# Nanobody mutations against a chitin-binding type-1 domain-containing protein from Pleosporineae

Target: MTCLGSTFGDCCSQYGYCGSSSGHCGTGCQSGFGNCDAPPAPGNICNVEGFANKAEYYASSYNLVDATDVSTCAALCLAEVACNSYLFNPGLQNCAYLMQSLSQGEFIAAAGTNQFFWDRACAEATTA

Starting nanobody, numbered sequentially along the chain: QVQLVESGGGSVQPGGSLRLSCVVSGYTSSIDYVGWFRQVPGKGLEWVSGIQTRSGTTYYADSVKGRFTISQDNAKNTVYLQMNSLKPEDTAMYYCAAFNLRLIFSREYAYWGKGTQVTVSS

This is the structural model for those sequences.
Amino acid sequence: MTCLGSTFGDCCSQYGYCGSSSGHCGTGCQSGFGNCDAPPAPGNICNVEGFANKAEYYASSYNLVDATDVSTCAALCLAEVACNSYLFNPGLQNCAYLMQSLSQGEFIAAAGTNQFFWDRACAEATTA
Amino acid sequence: QVQLVESGGGSVQPGGSLRLSCVVSGYTSSIDYVGWFRQVPGKGLEWVSGIQTRSGTTYYADSVKGRFTISQDNAKNTVYLQMNSLKPEDTAMYYCAAFNLRLIFSREYAYWGKGTQVTVSS
Repeated sequence: MTCLGSTFGDCCSQYGYCGSSSGHCGTGCQSGFGNCDAPPAPGNICNVEGFANKAEYYASSYNLVDATDVSTCAALCLAEVACNSYLFNPGLQNCAYLMQSLSQGEFIAAAGTNQFFWDRACAEATTA
Repeated sequence: QVQLVESGGGSVQPGGSLRLSCVVSGYTSSIDYVGWFRQVPGKGLEWVSGIQTRSGTTYYADSVKGRFTISQDNAKNTVYLQMNSLKPEDTAMYYCAAFNLRLIFSREYAYWGKGTQVTVSS
């Protein structure tokens, strides 16, 4: 379910309504269900080792797939309009792509976890 | 049902040392990583050090390298953080956490202790 492409606007408010006003796109906007105001976007997390500190983050995964690098899940994330992050585990040779962003997942950078994370925007930048 | 209990916190003067302990019980064979984290009121949680439990490989945040040492004693299911050359900036609540990093599709991938306070007064 997404507000992307709706006639009411691309932003999903905290109440689940699609629109284009600051009440839909600003504070409380649900980035998993549409676009949200990005300014000022803090730097995107790209290729950072760590973990997400909320179980709901991992429950928002679309799929876990075998992969030799992250490009598989970057592409799968871009193909899914509501995907907001992806991760790669080089030791397990798999990746996942997920509805929640790393901010929603309360990401914590930590060395030695052997899990590397990207916000969706990292993949969008490489396709531009 | 993994459980973690921290101990060894306290007050010390700058330059002093403390050794924190984290006793891990329950289904510990599923735990891939144990880390130490700290939090100052009003700030976010900061990763301090971690150990991969199978390989024994250790990792440190830049702010503690050369001063802190993480280690494990598998016979006691305990992970230690030896903290030397303590600074006022190290004052925080310290937590250990145990992770099953293979379980992104399982209900429980991380377990947290209740924390132990470290205070370095200048």

All structures and effects on binding described here came from computation rather than experiment.

## CDR2, CDR3 and the target's helix

The first candidate, with Tyr59 to Ala in CDR2 and Ile104 to Val in CDR3, was expected to be a much weaker binder than its parent, the starting design. Tyr59 had covered the target's Ala111 and Gly112, whereas alanine reached only Ala111. Val104 traded the target's helix residue Tyr58 for Leu64 on a strand. Both mutations removed nonpolar surface, so either could have been responsible.

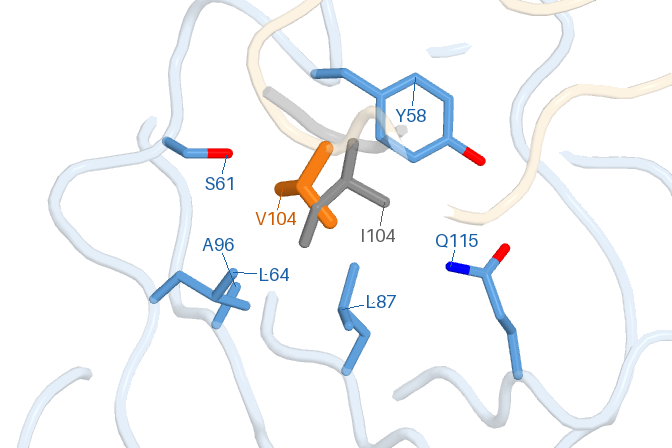
Ile104 to Val near target Tyr58 and Leu64, with the old side chain gray, the new one orange and target residues blue. Each close-up shows one of several predicted models, with close polar atoms joined by dashes; some don't hold up in repeat predictions, and the text doesn't count them.

Pairing Tyr59 to Lys with Phe105 to Tyr in CDR3 was predicted to be damaging. Lysine kept target Ala111 but lost Gly112. Phe105 had rested against target Leu64, while the tyrosine only grazed Tyr58, Ser61 and Leu64, with no hydrogen bond to offset the looser fit.

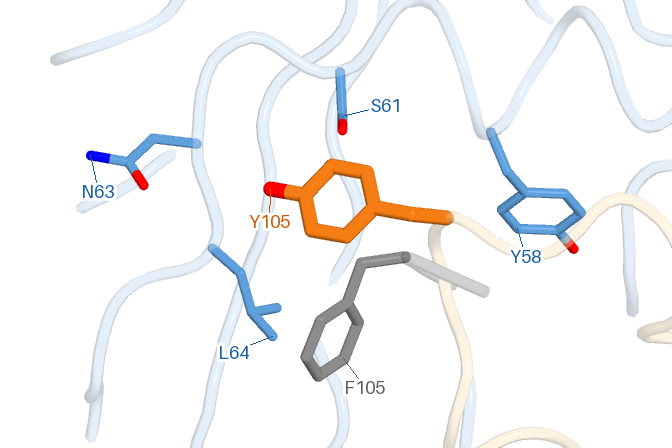
Phe105 to Tyr beside target Tyr58, Ser61 and Leu64.

On its own, Ile104 to Phe was predicted to be neutral. The ring kept target Tyr58 and also reached Leu64, Leu87, Asn89 and Gln115. There was evidently room for an aromatic, but the extra contacts brought no computed gain, so the parent stayed.

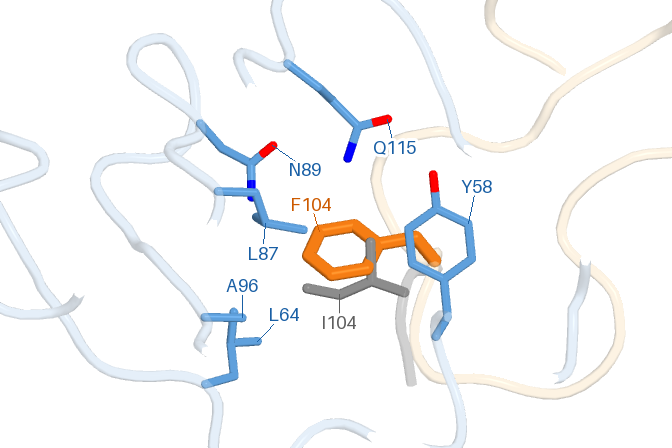
Ile104 to Phe among target Tyr58, Leu64, Leu87 and Gln115.

## The target's Ala111 loop and Phe51

A candidate carrying Tyr33 to Phe in CDR1, Tyr59 to Lys, and Tyr109 to Thr in CDR3 was expected to be a far weaker binder, and no reliable complex emerged. In the parent, Tyr33 lay along target Ala111, Gly112 and Thr113 and hydrogen-bonded to the Ala111 backbone. Tyr109 touched target Ala55 and Tyr58 and bonded to the Ala52 backbone. Losing one hydroxyl and two rings together plausibly removed too much support.

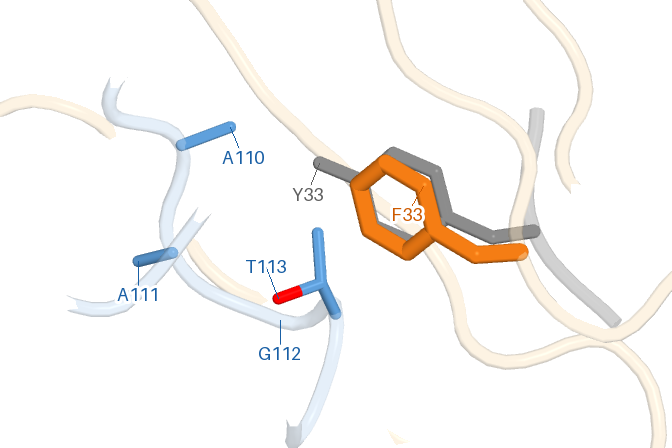
Tyr33 to Phe at the target loop from Ala110 to Thr113.

Tyr59 to Met together with Phe99 to Tyr in CDR3 was predicted to be deleterious. Methionine still touched target Ala111 and Gly112, Tyr99 still met Phe51, and the binder's Tyr109 even gained a hydrogen bond to the target's Ala55 backbone. These contacts did not explain the decline.

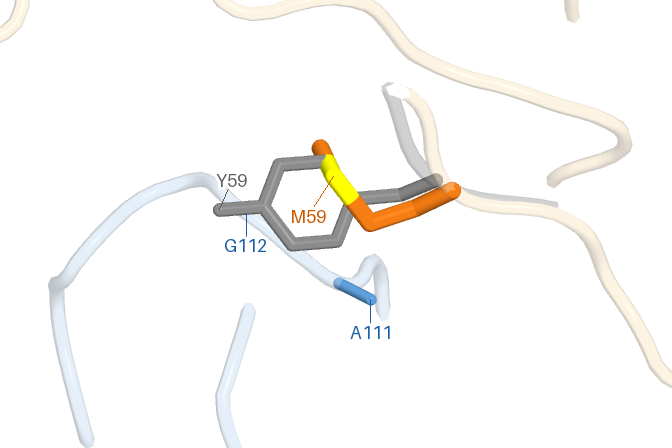
Tyr59 to Met next to target Ala111 and Gly112.

The combination of Tyr33 to Phe, Phe99 to Tyr and Phe105 to Asp was predicted to be severely damaging, leaving the binding pose uncertain. It removed the hydroxyl facing the target's Ala111 backbone, added one near Phe51, and put a charge where a ring had covered Leu64. Burying a carboxylate is usually costly, though its share here was unknown.

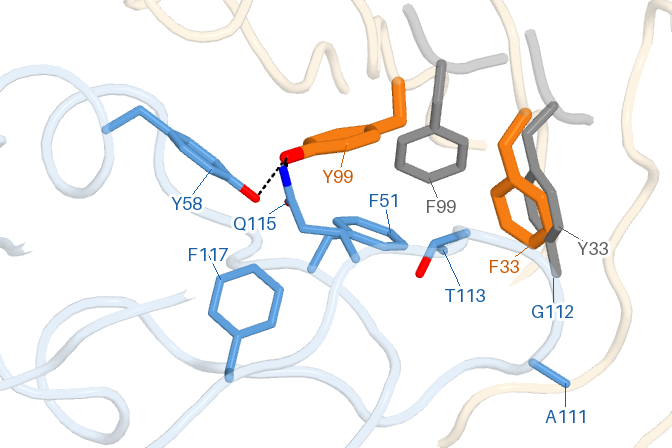
Tyr33 to Phe and Phe99 to Tyr, with target Phe51, Ala111, Gly112 and Thr113.

With Tyr59 to Glu and Ile104 to Leu, the next candidate was expected to be a much weaker binder and could not be placed with confidence. Glutamate seemed a poor replacement for a ring lying on target Ala111 and Gly112, which offer no positive charge. Leucine's different branching might also have disturbed the contact with target Tyr58.

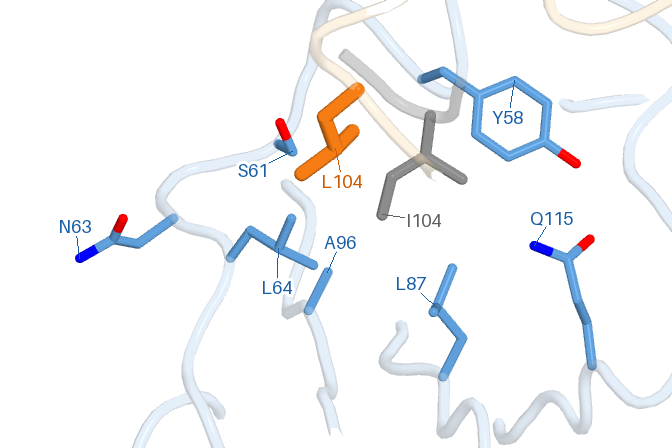
Ile104 to Leu near target Tyr58, Leu64 and Leu87.

Phe99 to Leu alone was predicted to be beneficial. Leucine kept the contact with target Phe51, and its neighbors adjusted. Framework residues Phe37 and Trp112 gained packing against target Ala110 and Asn53, respectively, and Tyr109 bonded to the target's Ala55 backbone, although framework Leu45 left target Ile108. The smaller side chain may have let the surfaces settle together. This candidate became the parent.

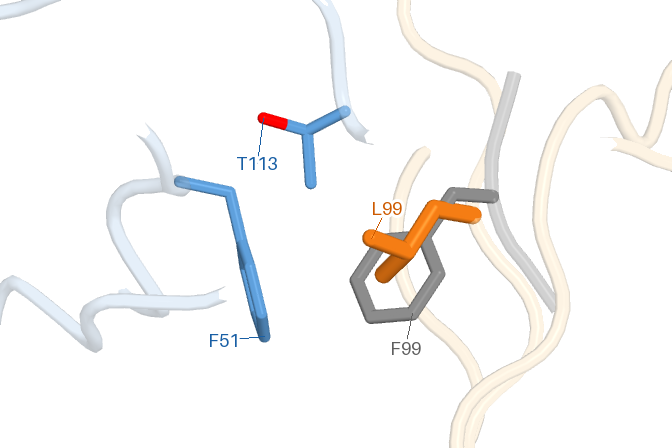
Phe99 to Leu beside target Phe51 and Thr113.

Tyr59 to Phe was predicted to be tolerated, with essentially no change, and was not kept. The ring still covered target Ala111 and Gly112, while Tyr109 lost its bond to the target's Ala55. The hydroxyl at 59 thus looked dispensable. A flat ring suits exposed backbone around glycine, which may partly explain the earlier losses with nonaromatic replacements.

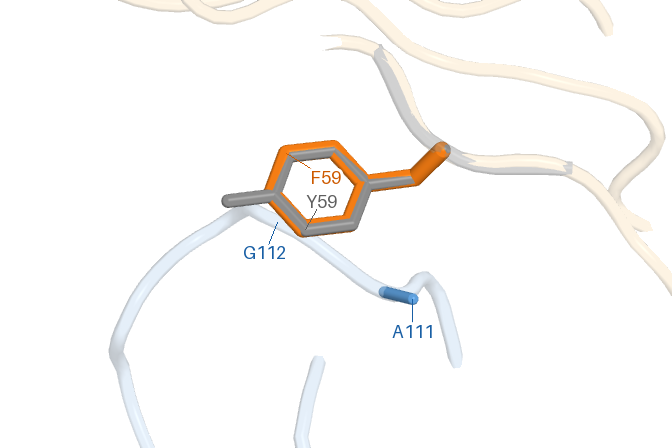
Tyr59 to Phe at target Ala111 and Gly112, with the old binder laid onto the new pose.

Combining Tyr33 to Leu with the CDR3 mutations Leu101 to Val and Arg102 to Gly was predicted to be strongly deleterious, and gave no dependable pose. Tyr33 and Leu101 had both touched target Thr113, so that loop probably lost cover from two sides. Arg102 had only brushed target Leu92, but glycine could have made CDR3 floppier.

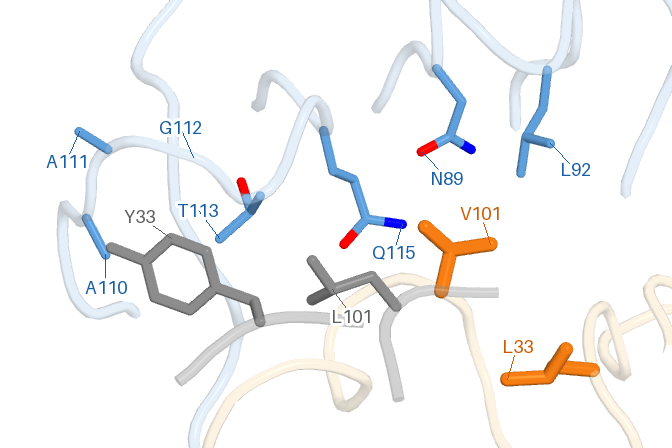
Leu101 to Val and Tyr33 to Leu near target Ala111, Gly112 and Thr113.

## CDR3 between the target's Phe51 and its strands

Three CDR3 mutations, Ile104 to Phe, Tyr109 to Lys and Ala110 to Val, gave a candidate expected to be a stronger binder. The pose shifted. Ile104 had made no consistent contact in this parent, but Phe104 spanned target Tyr58, Leu64, Leu87, Ala96 and Gln115. Lys109 kept only target Tyr58, giving up the tyrosine's backbone bonds to Ala52, Lys54 and Ala55. Val110 packed against target Phe51, where alanine had merely skimmed Asn53. Added hydrophobic packing plausibly outweighed the lost bonds, though no single mutation could be credited. All three entered the parent.

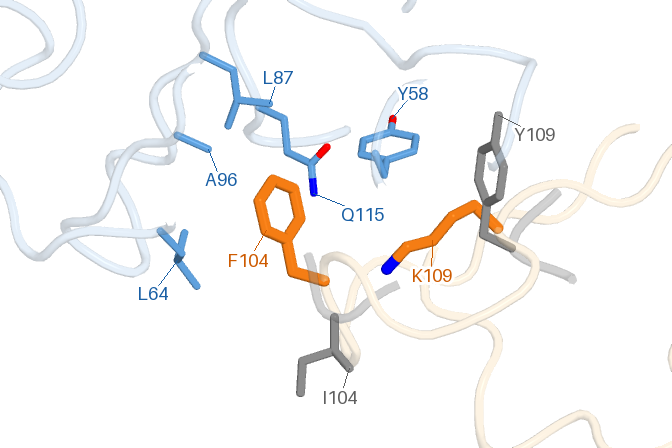
Ile104 to Phe and Tyr109 to Lys around target Tyr58, Leu64 and Leu87, with the old binder laid onto the new pose.

Reverting two positions, Leu99 to Phe and Val110 to Ala, was predicted to be highly damaging. Both residues still touched target Phe51, but the pose moved again, and the binder's Leu103 took over target Tyr58 from Phe104. Phe104 and Lys109 were therefore insufficient to preserve the gain, and the fit around Phe51 appeared to influence how the rest of CDR3 sat.

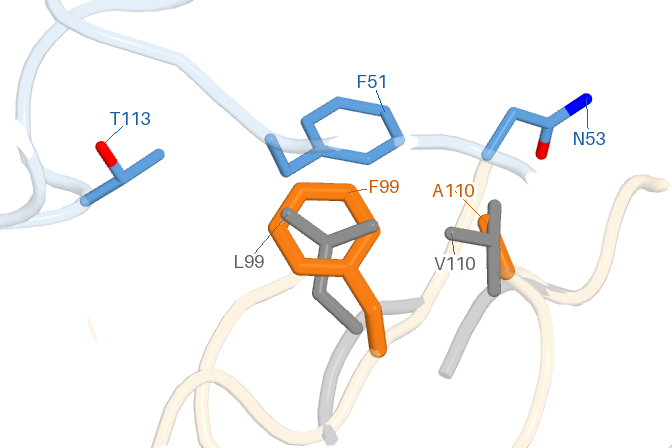
Val110 to Ala and Leu99 to Phe near target Phe51 and Asn53, with the old binder laid onto the new pose.

## CDR1 and the target's Ser61 patch

The single mutation Tyr33 to Asp was expected to yield a far weaker binder, with no trustworthy pose. Aspartate was probably too short to replace the bond to the target's Ala111 backbone, and too polar to cover Ala111 through Thr113.

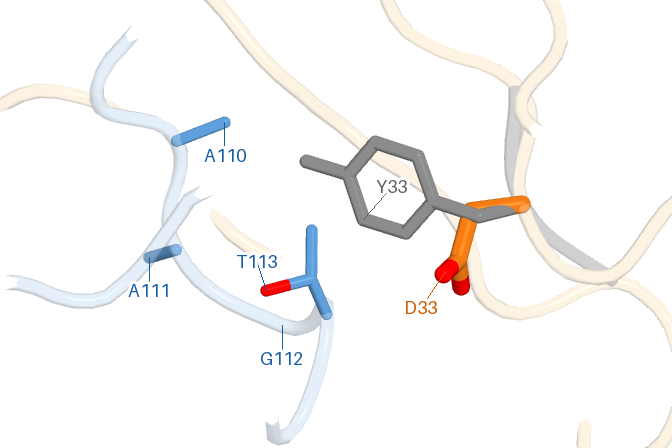
Tyr33 to Asp at target Ala110 to Thr113, with the variant laid onto the parent's pose.

Tyr33 to Val was predicted to be deleterious. Valine made only glancing contact with target Gly112, losing the hydrogen bond and the packing. Hydrophobicity alone apparently could not substitute for tyrosine's reach and hydroxyl.

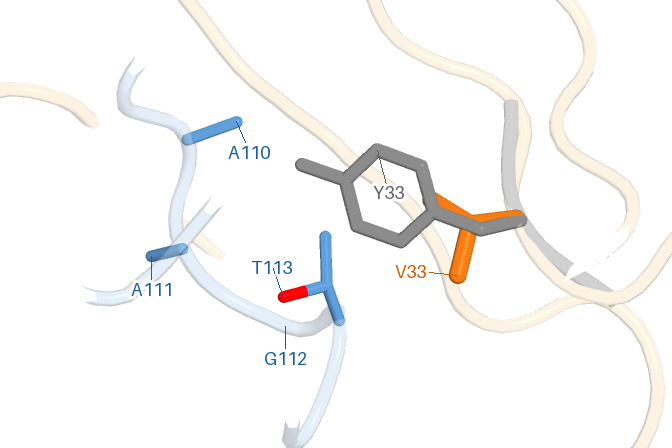
Tyr33 to Val beside target Ala111, Gly112 and Thr113.

Thr28 to Ile in CDR1 with Phe105 to Tyr was predicted to be advantageous, and both were kept. Position 28 had no lasting target contact before or after. Phe105 had touched target Ser61, Leu64 and Ala96, whereas Tyr105 kept Leu64 and hydrogen-bonded to Ser61. Lys109 and Val110 also gained target Ala55 and Asn53, respectively. The new bond was a plausible contributor, though Ile28 could not be excluded. Tyr105 had made no such bond when paired with Lys59 in the starting design, suggesting that its value depended on context.

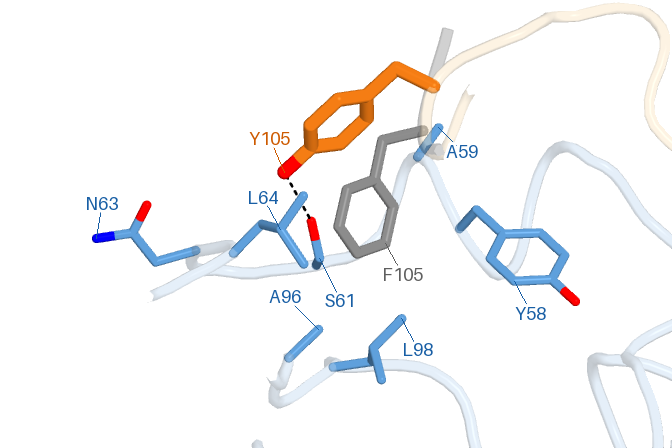
Phe105 to Tyr near target Ser61, Leu64 and Ala96.

## The whole interface

That last candidate was the best overall, carrying Ile28, Leu99, Phe104, Tyr105, Lys109 and Val110. Its interface was modelled with confidence, and it was expected to be a much stronger binder than the starting design.

Final nanobody: QVQLVESGGGSVQPGGSLRLSCVVSGYISSIDYVGWFRQVPGKGLEWVSGIQTRSGTTYYADSVKGRFTISQDNAKNTVYLQMNSLKPEDTAMYYCAALNLRLFYSREKVYWGKGTQVTVSS

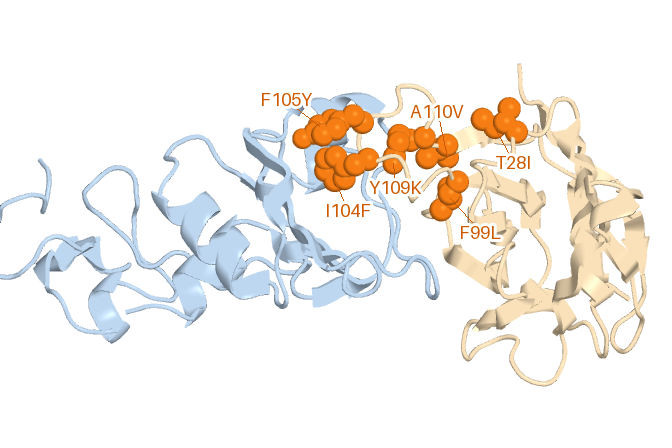
The final complex, with the target pale blue, the binder pale orange and side chains that differ from the start as orange spheres.

Along the target's Ala110 to Thr113 loop, the predictions favored the binder's Tyr33 for packing and a backbone hydrogen bond, and an aromatic at 59, with or without a hydroxyl. Trp47, Leu101 and a backbone bond from Gln52 completed that patch, although none was tested alone.

Around target Phe51, they favored leucine over phenylalanine at binder position 99, alongside Val110 and the framework rings Phe37 and Trp112. Across target Tyr58, Ser61, Leu64 and Leu87, the preferred combination was Phe104 for broad packing, Tyr105 for bonding to Ser61, and Lys109 lying against the helix. These residues helped as parts of combinations and might not transfer individually.

The predictions argued against short or charged residues at 33, nonaromatic residues at 59 and, on evidence from a combined mutant only, an acidic residue at 105.